# Side-chain swaps in a nanobody against a Rhodococcus opacus serine protease

The starting design is a 120-residue nanobody that sits against a serine protease from Rhodococcus opacus, using all three CDR loops and part of its framework.

Target sequence: MGLAVPINSTTRQIIAALVSAGRVRRAWLGIAGMQVPLPPKLQGRIGSKTGLQVAGVSPGSPAAEAGLRRGDIMVELDGKPIVTTTAVQRLMVEDAIDRQIEITVWRNGALVDVFARPRELAA

Starting design: QGQLVESGGGLVQPGGSLRLSCADAGDTFSRSILAWYRQAPGKERELVARISSGGYTKYADFVKGRFTISRDNAKSTLYLQMNSLKPEDTAMYYCARTEVVSPDDAKEYWGQGTRVTVSA

This is the structural model for those sequences.
């Protein structure tokens, strides 16, 4: 039984990128996030139990240009639920580079859509 | 001030269907997040479904594939197709729209609601 790396859609995507380009290309959004629980009252309003609070936004980043702000609570990115930084990182792959991504955040008592274009992460 | 008008509610037997509509006279419909909420007596208002300005949908867990939210930006109308209705779906149903007024400010608009009653 030795150690084996599972072959899944993410693993296949990385392998294909290495073959065609000789390296894995990643996208960059430029936020620091912290998972936060939502108050029970807001959970029913938002449709989520937790979210990813934007703890910081890198100056000049795709997130900054899109108008993401410290204190925003991200709940969806590219139509997918977002509750962790790992979930964001999983979406920041080659096909996200320079693509307009819709992000839904809780800001000042309402849900709003923010649109970002991630850039290639420099090596 | 609200500009949203719901319609399509009514009395229906369990297993039946209803289609709710929400007409919006506002100018910002196509760029807004739109949602259906419901409130049963003695309960807090809860999300049923929402649809982002880009068309991504989210459904509450209790929907379990029975309802479909959709939007027609050309007619400024939000829909909720409700199938396989159960008595626990009995509630007032509200449509809501979020309008971004400035980079720091968003305003929520609510309709008056339409009543859905599911009873044998």
């Amino acid at each position: 039984m030795g150690l084996a790396v599972p072959i899944n859609s993410t693993t296949r995507q990385i392998i294909a990128a290495l073959v065609s380009a000789g390296r894995v290309r990643r996208a960059w959004l430029g936020i620091a996030g912290m998972q936060v629980p939502l108050p029970p009252k807001l959970q029913g309003r938002i449709g989520s139990k937790t979210g990813l609070q934007v703890a910081g936004v890198s100056p000049g980043s795709p997130a900054a240009e899109a108008g993401l702000r410290r204190g925003d609570i991200m709940v969806e990115l590219d139509g997918k639920p977002i509750v962790t930084t790992t979930a964001v990182q999983r979406l920041m792959v080659e096909d996200a580079i320079d693509r307009q991504i819709e992000i839904t955040v809780w800001r000042n008592g309402a849900l709003v859509d923010v649109f970002a274009r991630p850039r290639e992460l420099a090596a | 001030q609200g500009q949203l008008v719901e319609s399509g509610g009514g009395l229906v037997q369990p297993g039946g269907s209803l289609r709710l509509s929400c007409a919006d006279a506002g100018d910002t419909f196509s760029r807004s997040i739109l949602a259906w909420y419901r409130q049963a007596p003695g309960k807090e208002r809860e999300l049923v479904a929402r649809i982002s300005s880009g068309g991504y949908t989210k459904y509450a867990d209790f929907v379990k594939g029975r309802f479909t939210i959709s939007r027609d930006n050309a007619k400024s109308t939000l829909y909720l197709q409700m199938n396989s209705l159960k008595p626990e779906d009995t509630a007032m149903y509200y449509c809501a729209r979020t309008e971004v007024v400035s980079p720091d400010d968003a305003k929520e608009y609510w309709g008056q609601g339409t009543r859905v009653t599911v009873s044998a």

Numbering runs sequentially along each chain. The binder's CDR2 meets the acidic target residues E76, D78, E102 and D113, while CDR1 rests on the target strand at L111 to D113. CDR3 reaches target R45, R69, N108 and V112, and the framework lies against target G44 and R45.

All structures and binding changes here are computed, not measured.

## K58N

Binder K58, in CDR2, lies against target G47 and hydrogen-bonds to its backbone. Is there any binding penalty from K58N?

Yes, a large predicted penalty. The variant has no reliable pose, perhaps because asparagine is too short to reach that backbone. The starting design remains the running best.

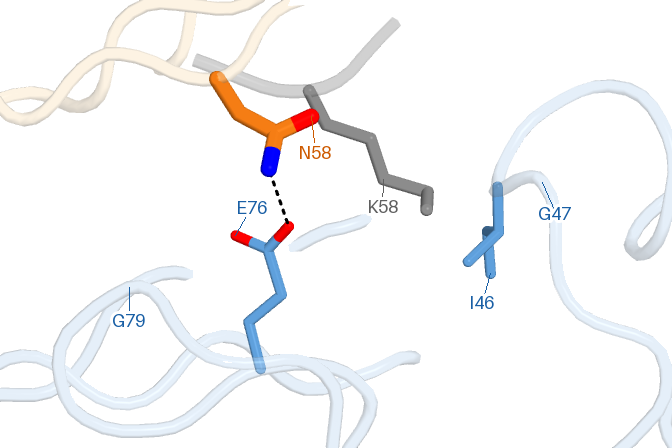
K58N near target I46, G47, E76 and G79, with the old side chain gray, the new one orange and target residues blue. In every panel, a dashed line is a polar contact in that particular model; the text goes by what most predictions agree on, which may be fewer bonds.

## I33L

Binder I33, in CDR1, rests on target L111, V112 and D113. Can the I33L variant out-bind the running best?

No, it is predicted to roughly tie. Leucine keeps L111 and D113 but misses V112, and its similar hydrophobic bulk seems to suffice in this setting. I33 stays.

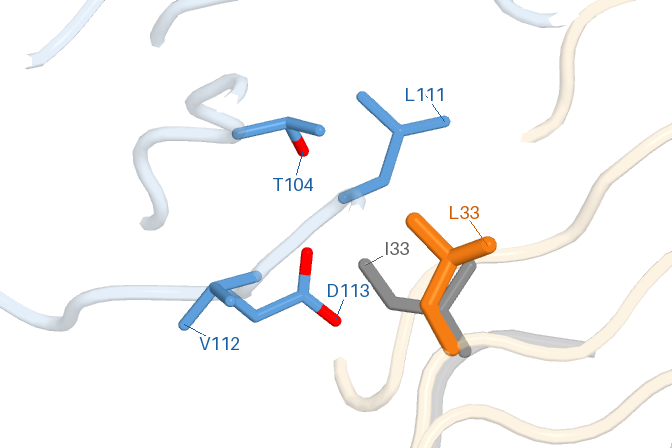
I33L beside target T104, L111, V112 and D113.

## S53F

In CDR2, binder S53 hydrogen-bonds to target E102 and D113, with a backbone bond to D113 as well. Does S53F make a better or a worse binder?

A far worse one, by prediction. No convincing bound arrangement emerges. Phenylalanine lacks the hydroxyl and probably crowds the two acids, so S53 is kept.

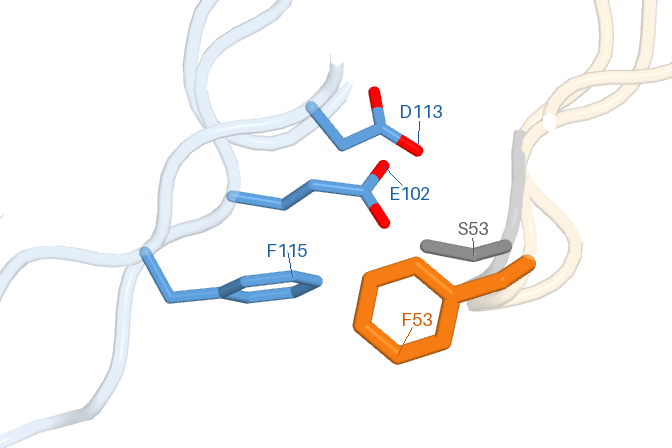
S53F laid onto the earlier pose, near target E102, D113 and F115.

## S52D

Binder S52, also in CDR2, hydrogen-bonds to target E102. How would you characterise binding after S52D?

It is predicted to be severely impaired, and the binder's placement becomes uncertain. Aspartate likely replaces a hydrogen bond with repulsion between like charges. The swap is dropped.

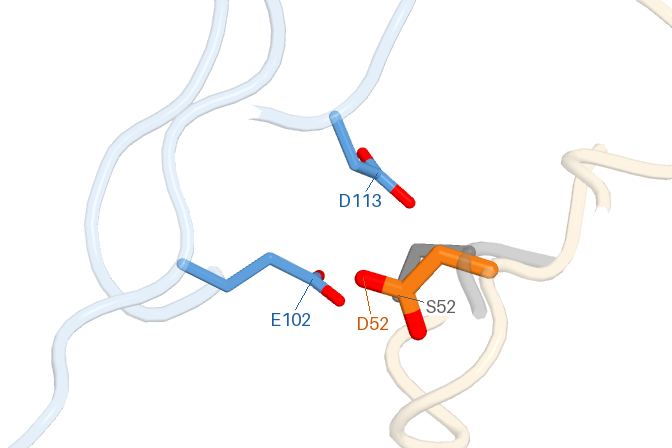
S52D overlaid on the earlier pose, with target E102 and D113.

## V100A

Binder V100, in CDR3, leans on target V112. Is the V100A variant likely to gain or lose affinity?

It is predicted to gain. Alanine makes no consistent target contact here, so the contacts do not explain the result. A smaller side chain may let the loop settle more easily. This variant becomes the running best.

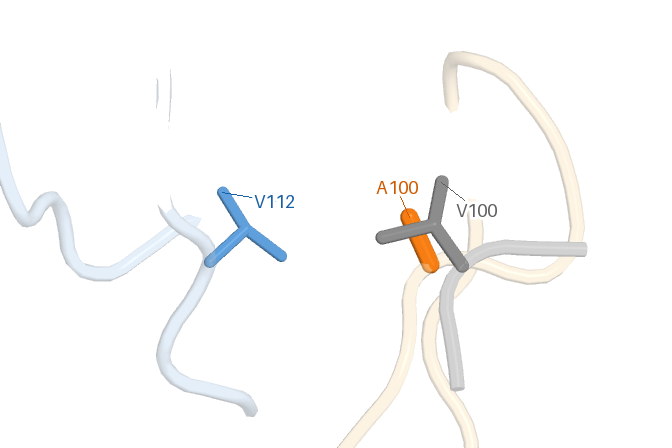
V100A next to target V112.

## K58Q

K58Q replaces the CDR2 lysine that touches target G47 and bonds to its backbone. Is binding better afterwards, or not?

It is not: predicted binding is far worse, with no dependable pose. Both amides fare badly here, suggesting that lysine's reach, its positive charge or both matter. K58 stays.

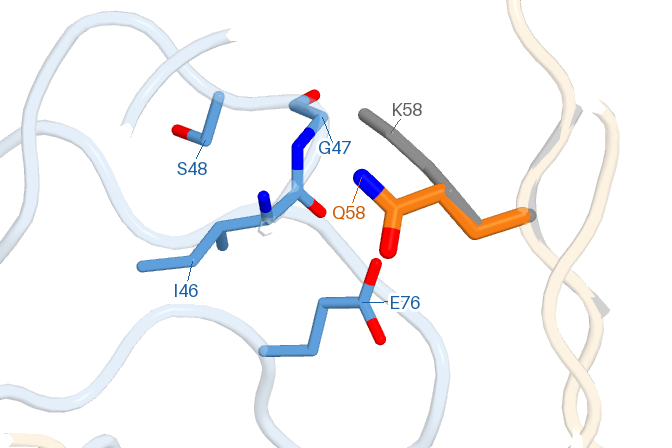
K58Q laid onto the earlier pose, near target I46, G47, S48 and E76.

## D104W

Binder D104, in CDR3, forms a salt bridge with target R69 and a backbone hydrogen bond with target N108. Does D104W carry any binding penalty?

Yes, a heavy one is predicted, and the variant cannot be placed with confidence. Tryptophan gives up the charge pairing and may be too bulky beside these target loops. D104 is retained.

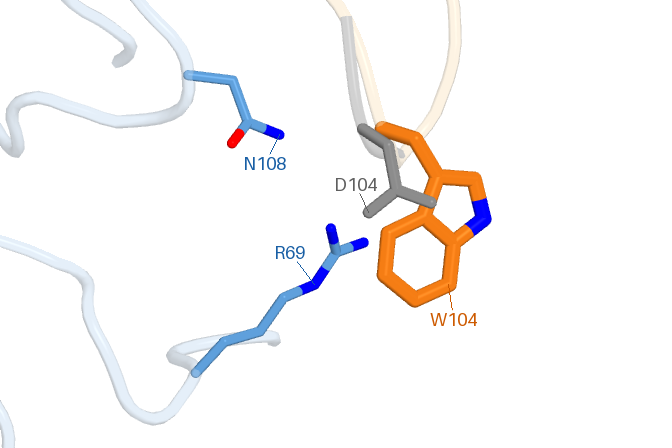
D104W overlaid on the earlier pose, with target R69 and N108.

## T98S

Binder T98, in CDR3, only grazes target A110 and L111. Can the T98S variant out-bind the running best?

Yes, it is predicted to. Serine hydrogen-bonds to the backbone of target L111. Removing threonine's methyl group plausibly frees the hydroxyl to face the strand. T98S joins V100A in the running best.

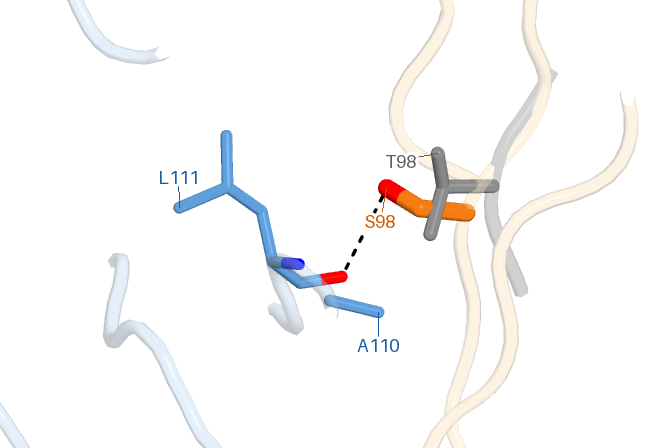
T98S beside target A110 and L111.

## E99S

Next along CDR3, binder E99 just brushes target L111 and V112. Does E99S turn this into a better or a worse binder?

Neither; predicted binding stays comparable. Serine touches the same pair just as lightly, so this side chain seems to contribute little. The running best keeps E99.

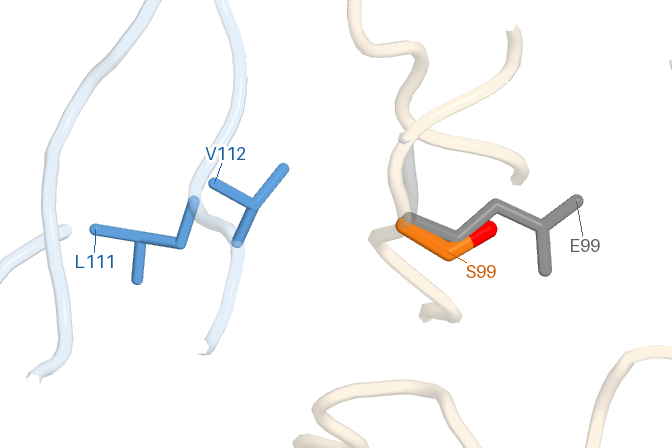
E99S near target L111 and V112.

## S98A

Binder S98 links CDR3 to the backbone of target L111 through a hydrogen bond. What is the binding outcome of S98A?

Modelled binding is greatly impaired, and no trustworthy pose remains. Alanine is serine without the hydroxyl, so the advantage over threonine probably depends on a well-placed hydrogen bond as well as smaller size. S98 stays.

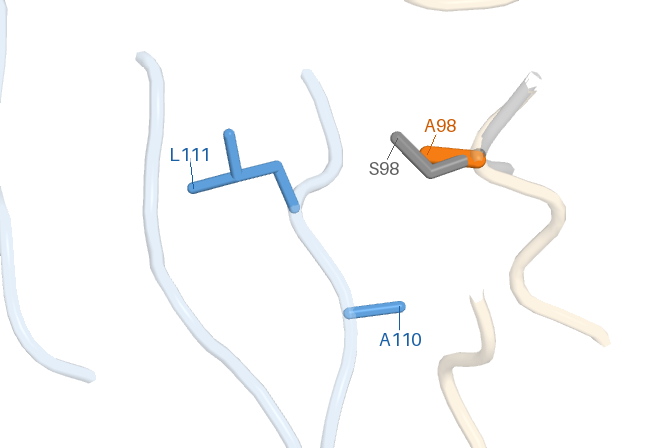
S98A laid onto the earlier pose, with target A110 and L111.

## E108F

Binder E108, late in CDR3, forms a salt bridge with target R45. Would you expect the E108F variant to gain or lose affinity?

A gain is predicted. The ring nestles against target R45, W106, A110 and L111, and binder S98 now presses on L111 too. Covering this largely nonpolar patch appears to be worth more than the salt bridge. E108F is carried forward with V100A and T98S.

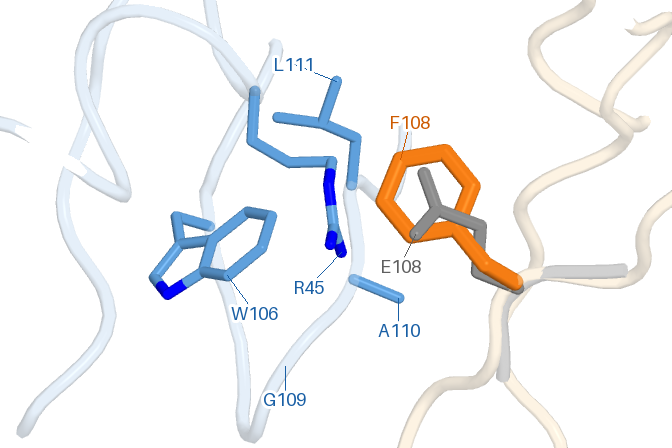
E108F among target R45, W106, G109, A110 and L111.

## S52Q

S52Q replaces the CDR2 serine that hydrogen-bonds to target E102. Is binding better after this swap, or not?

No, computed binding is much worse, and the pose is unresolved. Glutamine is neutral and can donate hydrogen bonds, so charge alone cannot explain both losses at this position. The space probably suits only a short side chain. S52 is kept.

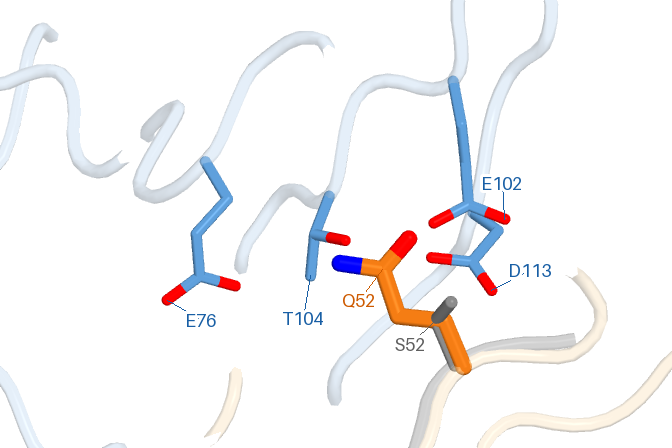
S52Q overlaid on the earlier pose, near target E76, E102, T104 and D113.

## I33L alongside T98S, V100A and E108F

In the running best, CDR1 residue I33 still rests on target L111, V112 and D113. Is there any binding penalty from I33L?

Yes, a large one is predicted. Leucine again keeps L111 and D113 and misses V112. Binder S53 regains a hydrogen bond to target E102, but binder A100 loses a contact it had acquired with target V112, and binder F108 leaves target W106 and L111.

Leucine's shape may disturb the altered CDR3, which shares this target strand. A swap that is neutral in one setting can thus be costly in another. I33 stays.

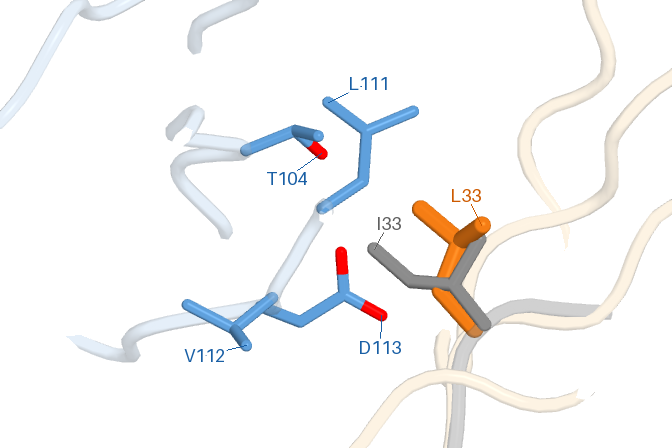
I33L with target T104, L111, V112 and D113.

## S53I

In the running best, CDR2 residue S53 holds target D113 through side-chain and backbone hydrogen bonds. Can the S53I variant out-bind it?

No, it is predicted to fall far short, without a well-defined pose. Like phenylalanine, isoleucine removes the hydroxyl and adds nonpolar bulk, which likely suits this acidic patch poorly. S53 remains.

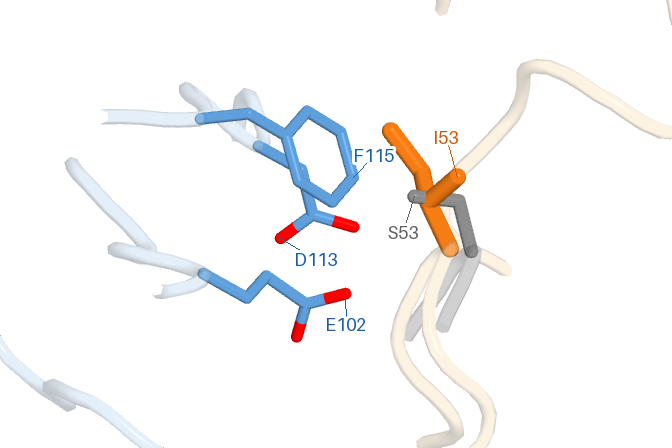
S53I laid onto the earlier pose, near target E102, D113 and F115.

## A100D

Binder A100, in CDR3, now sits against target V112. Does A100D give a better or a worse binder?

A much worse binder is predicted. Aspartate keeps the V112 contact and forms a salt bridge with target R107, but binder D104 loses its bridge to target R69. The new pairing may pull the loop out of a better arrangement. The swap is set aside.

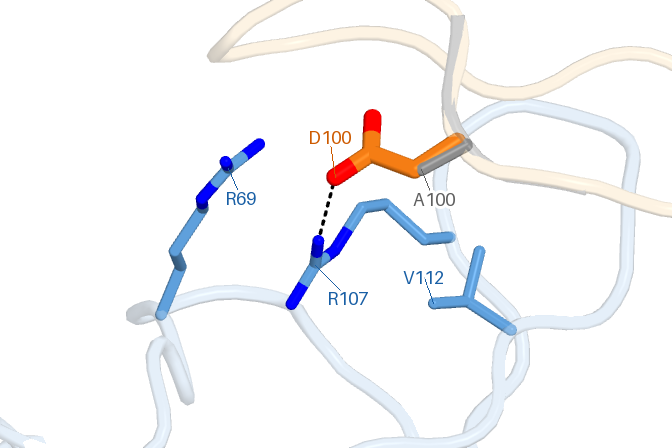
A100D with target R69, R107 and V112.

## A100I

A100I replaces the same CDR3 alanine that touches target V112. How would you describe the binding outcome?

Predicted binding is sharply impaired. The binder adopts a different pose, with its I100 against target Q100, F115, A116 and R117. Since alanine outranks valine, aspartate and isoleucine, the original pose probably leaves little room here. A100 stays.

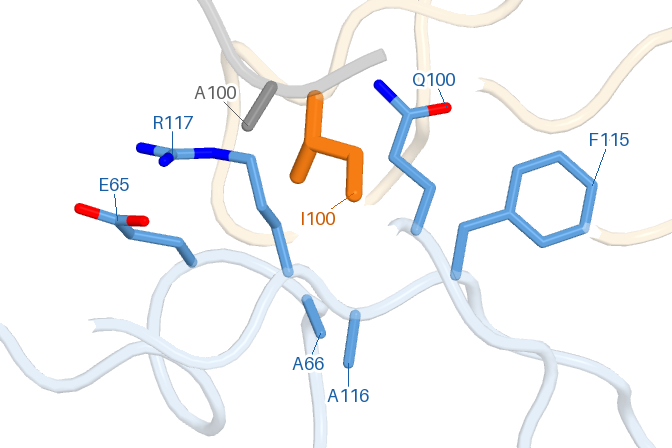
A100I with the old binder laid onto the new pose, near target Q100, F115, A116 and R117.

## T98S, V100A and E108F together

The best design overall carries these three CDR3 swaps. It is predicted to bind far better than the start, and its interface is modelled with confidence.

Final design: QGQLVESGGGLVQPGGSLRLSCADAGDTFSRSILAWYRQAPGKERELVARISSGGYTKYADFVKGRFTISRDNAKSTLYLQMNSLKPEDTAMYYCARSEAVSPDDAKFYWGQGTRVTVSA

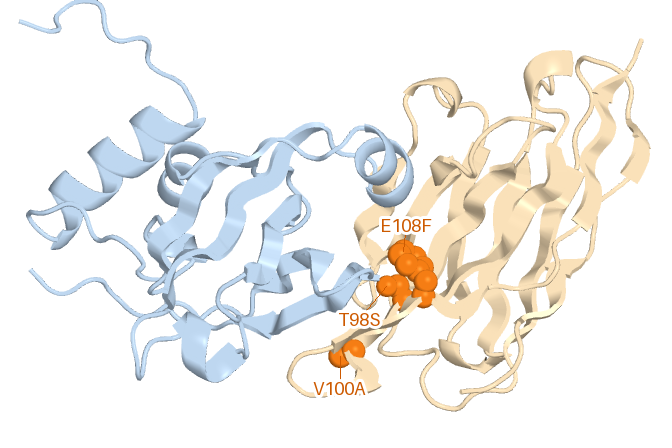
The whole final complex, with the target pale blue, the binder pale orange and side chains that differ from the start as orange spheres.

## What this target wants from a binder

In CDR2, the predictions favor small hydrogen-bond donors, S52 and S53, facing target E102 and D113, and a long, positive K58 reaching target G47. Binder Y37, L47, R50 and Y56 also make hydrogen bonds across the interface, though no variant tests them.

Around the target strand at A110 to D113, they favor a close fit: branched I33, a compact hydroxyl at S98, a small A100 and an aromatic F108 that also covers target R45 and W106. An acid at binder position 104 pairs with target R69, while position 99 accepts either glutamate or serine.

The predictions argue against larger side chains at binder positions 52, 53 and 100, acids at 52 or 100, and amides at 58. They also disfavor losing the hydroxyl at 98, tryptophan at 104, and leucine at 33 once the three CDR3 swaps are in place.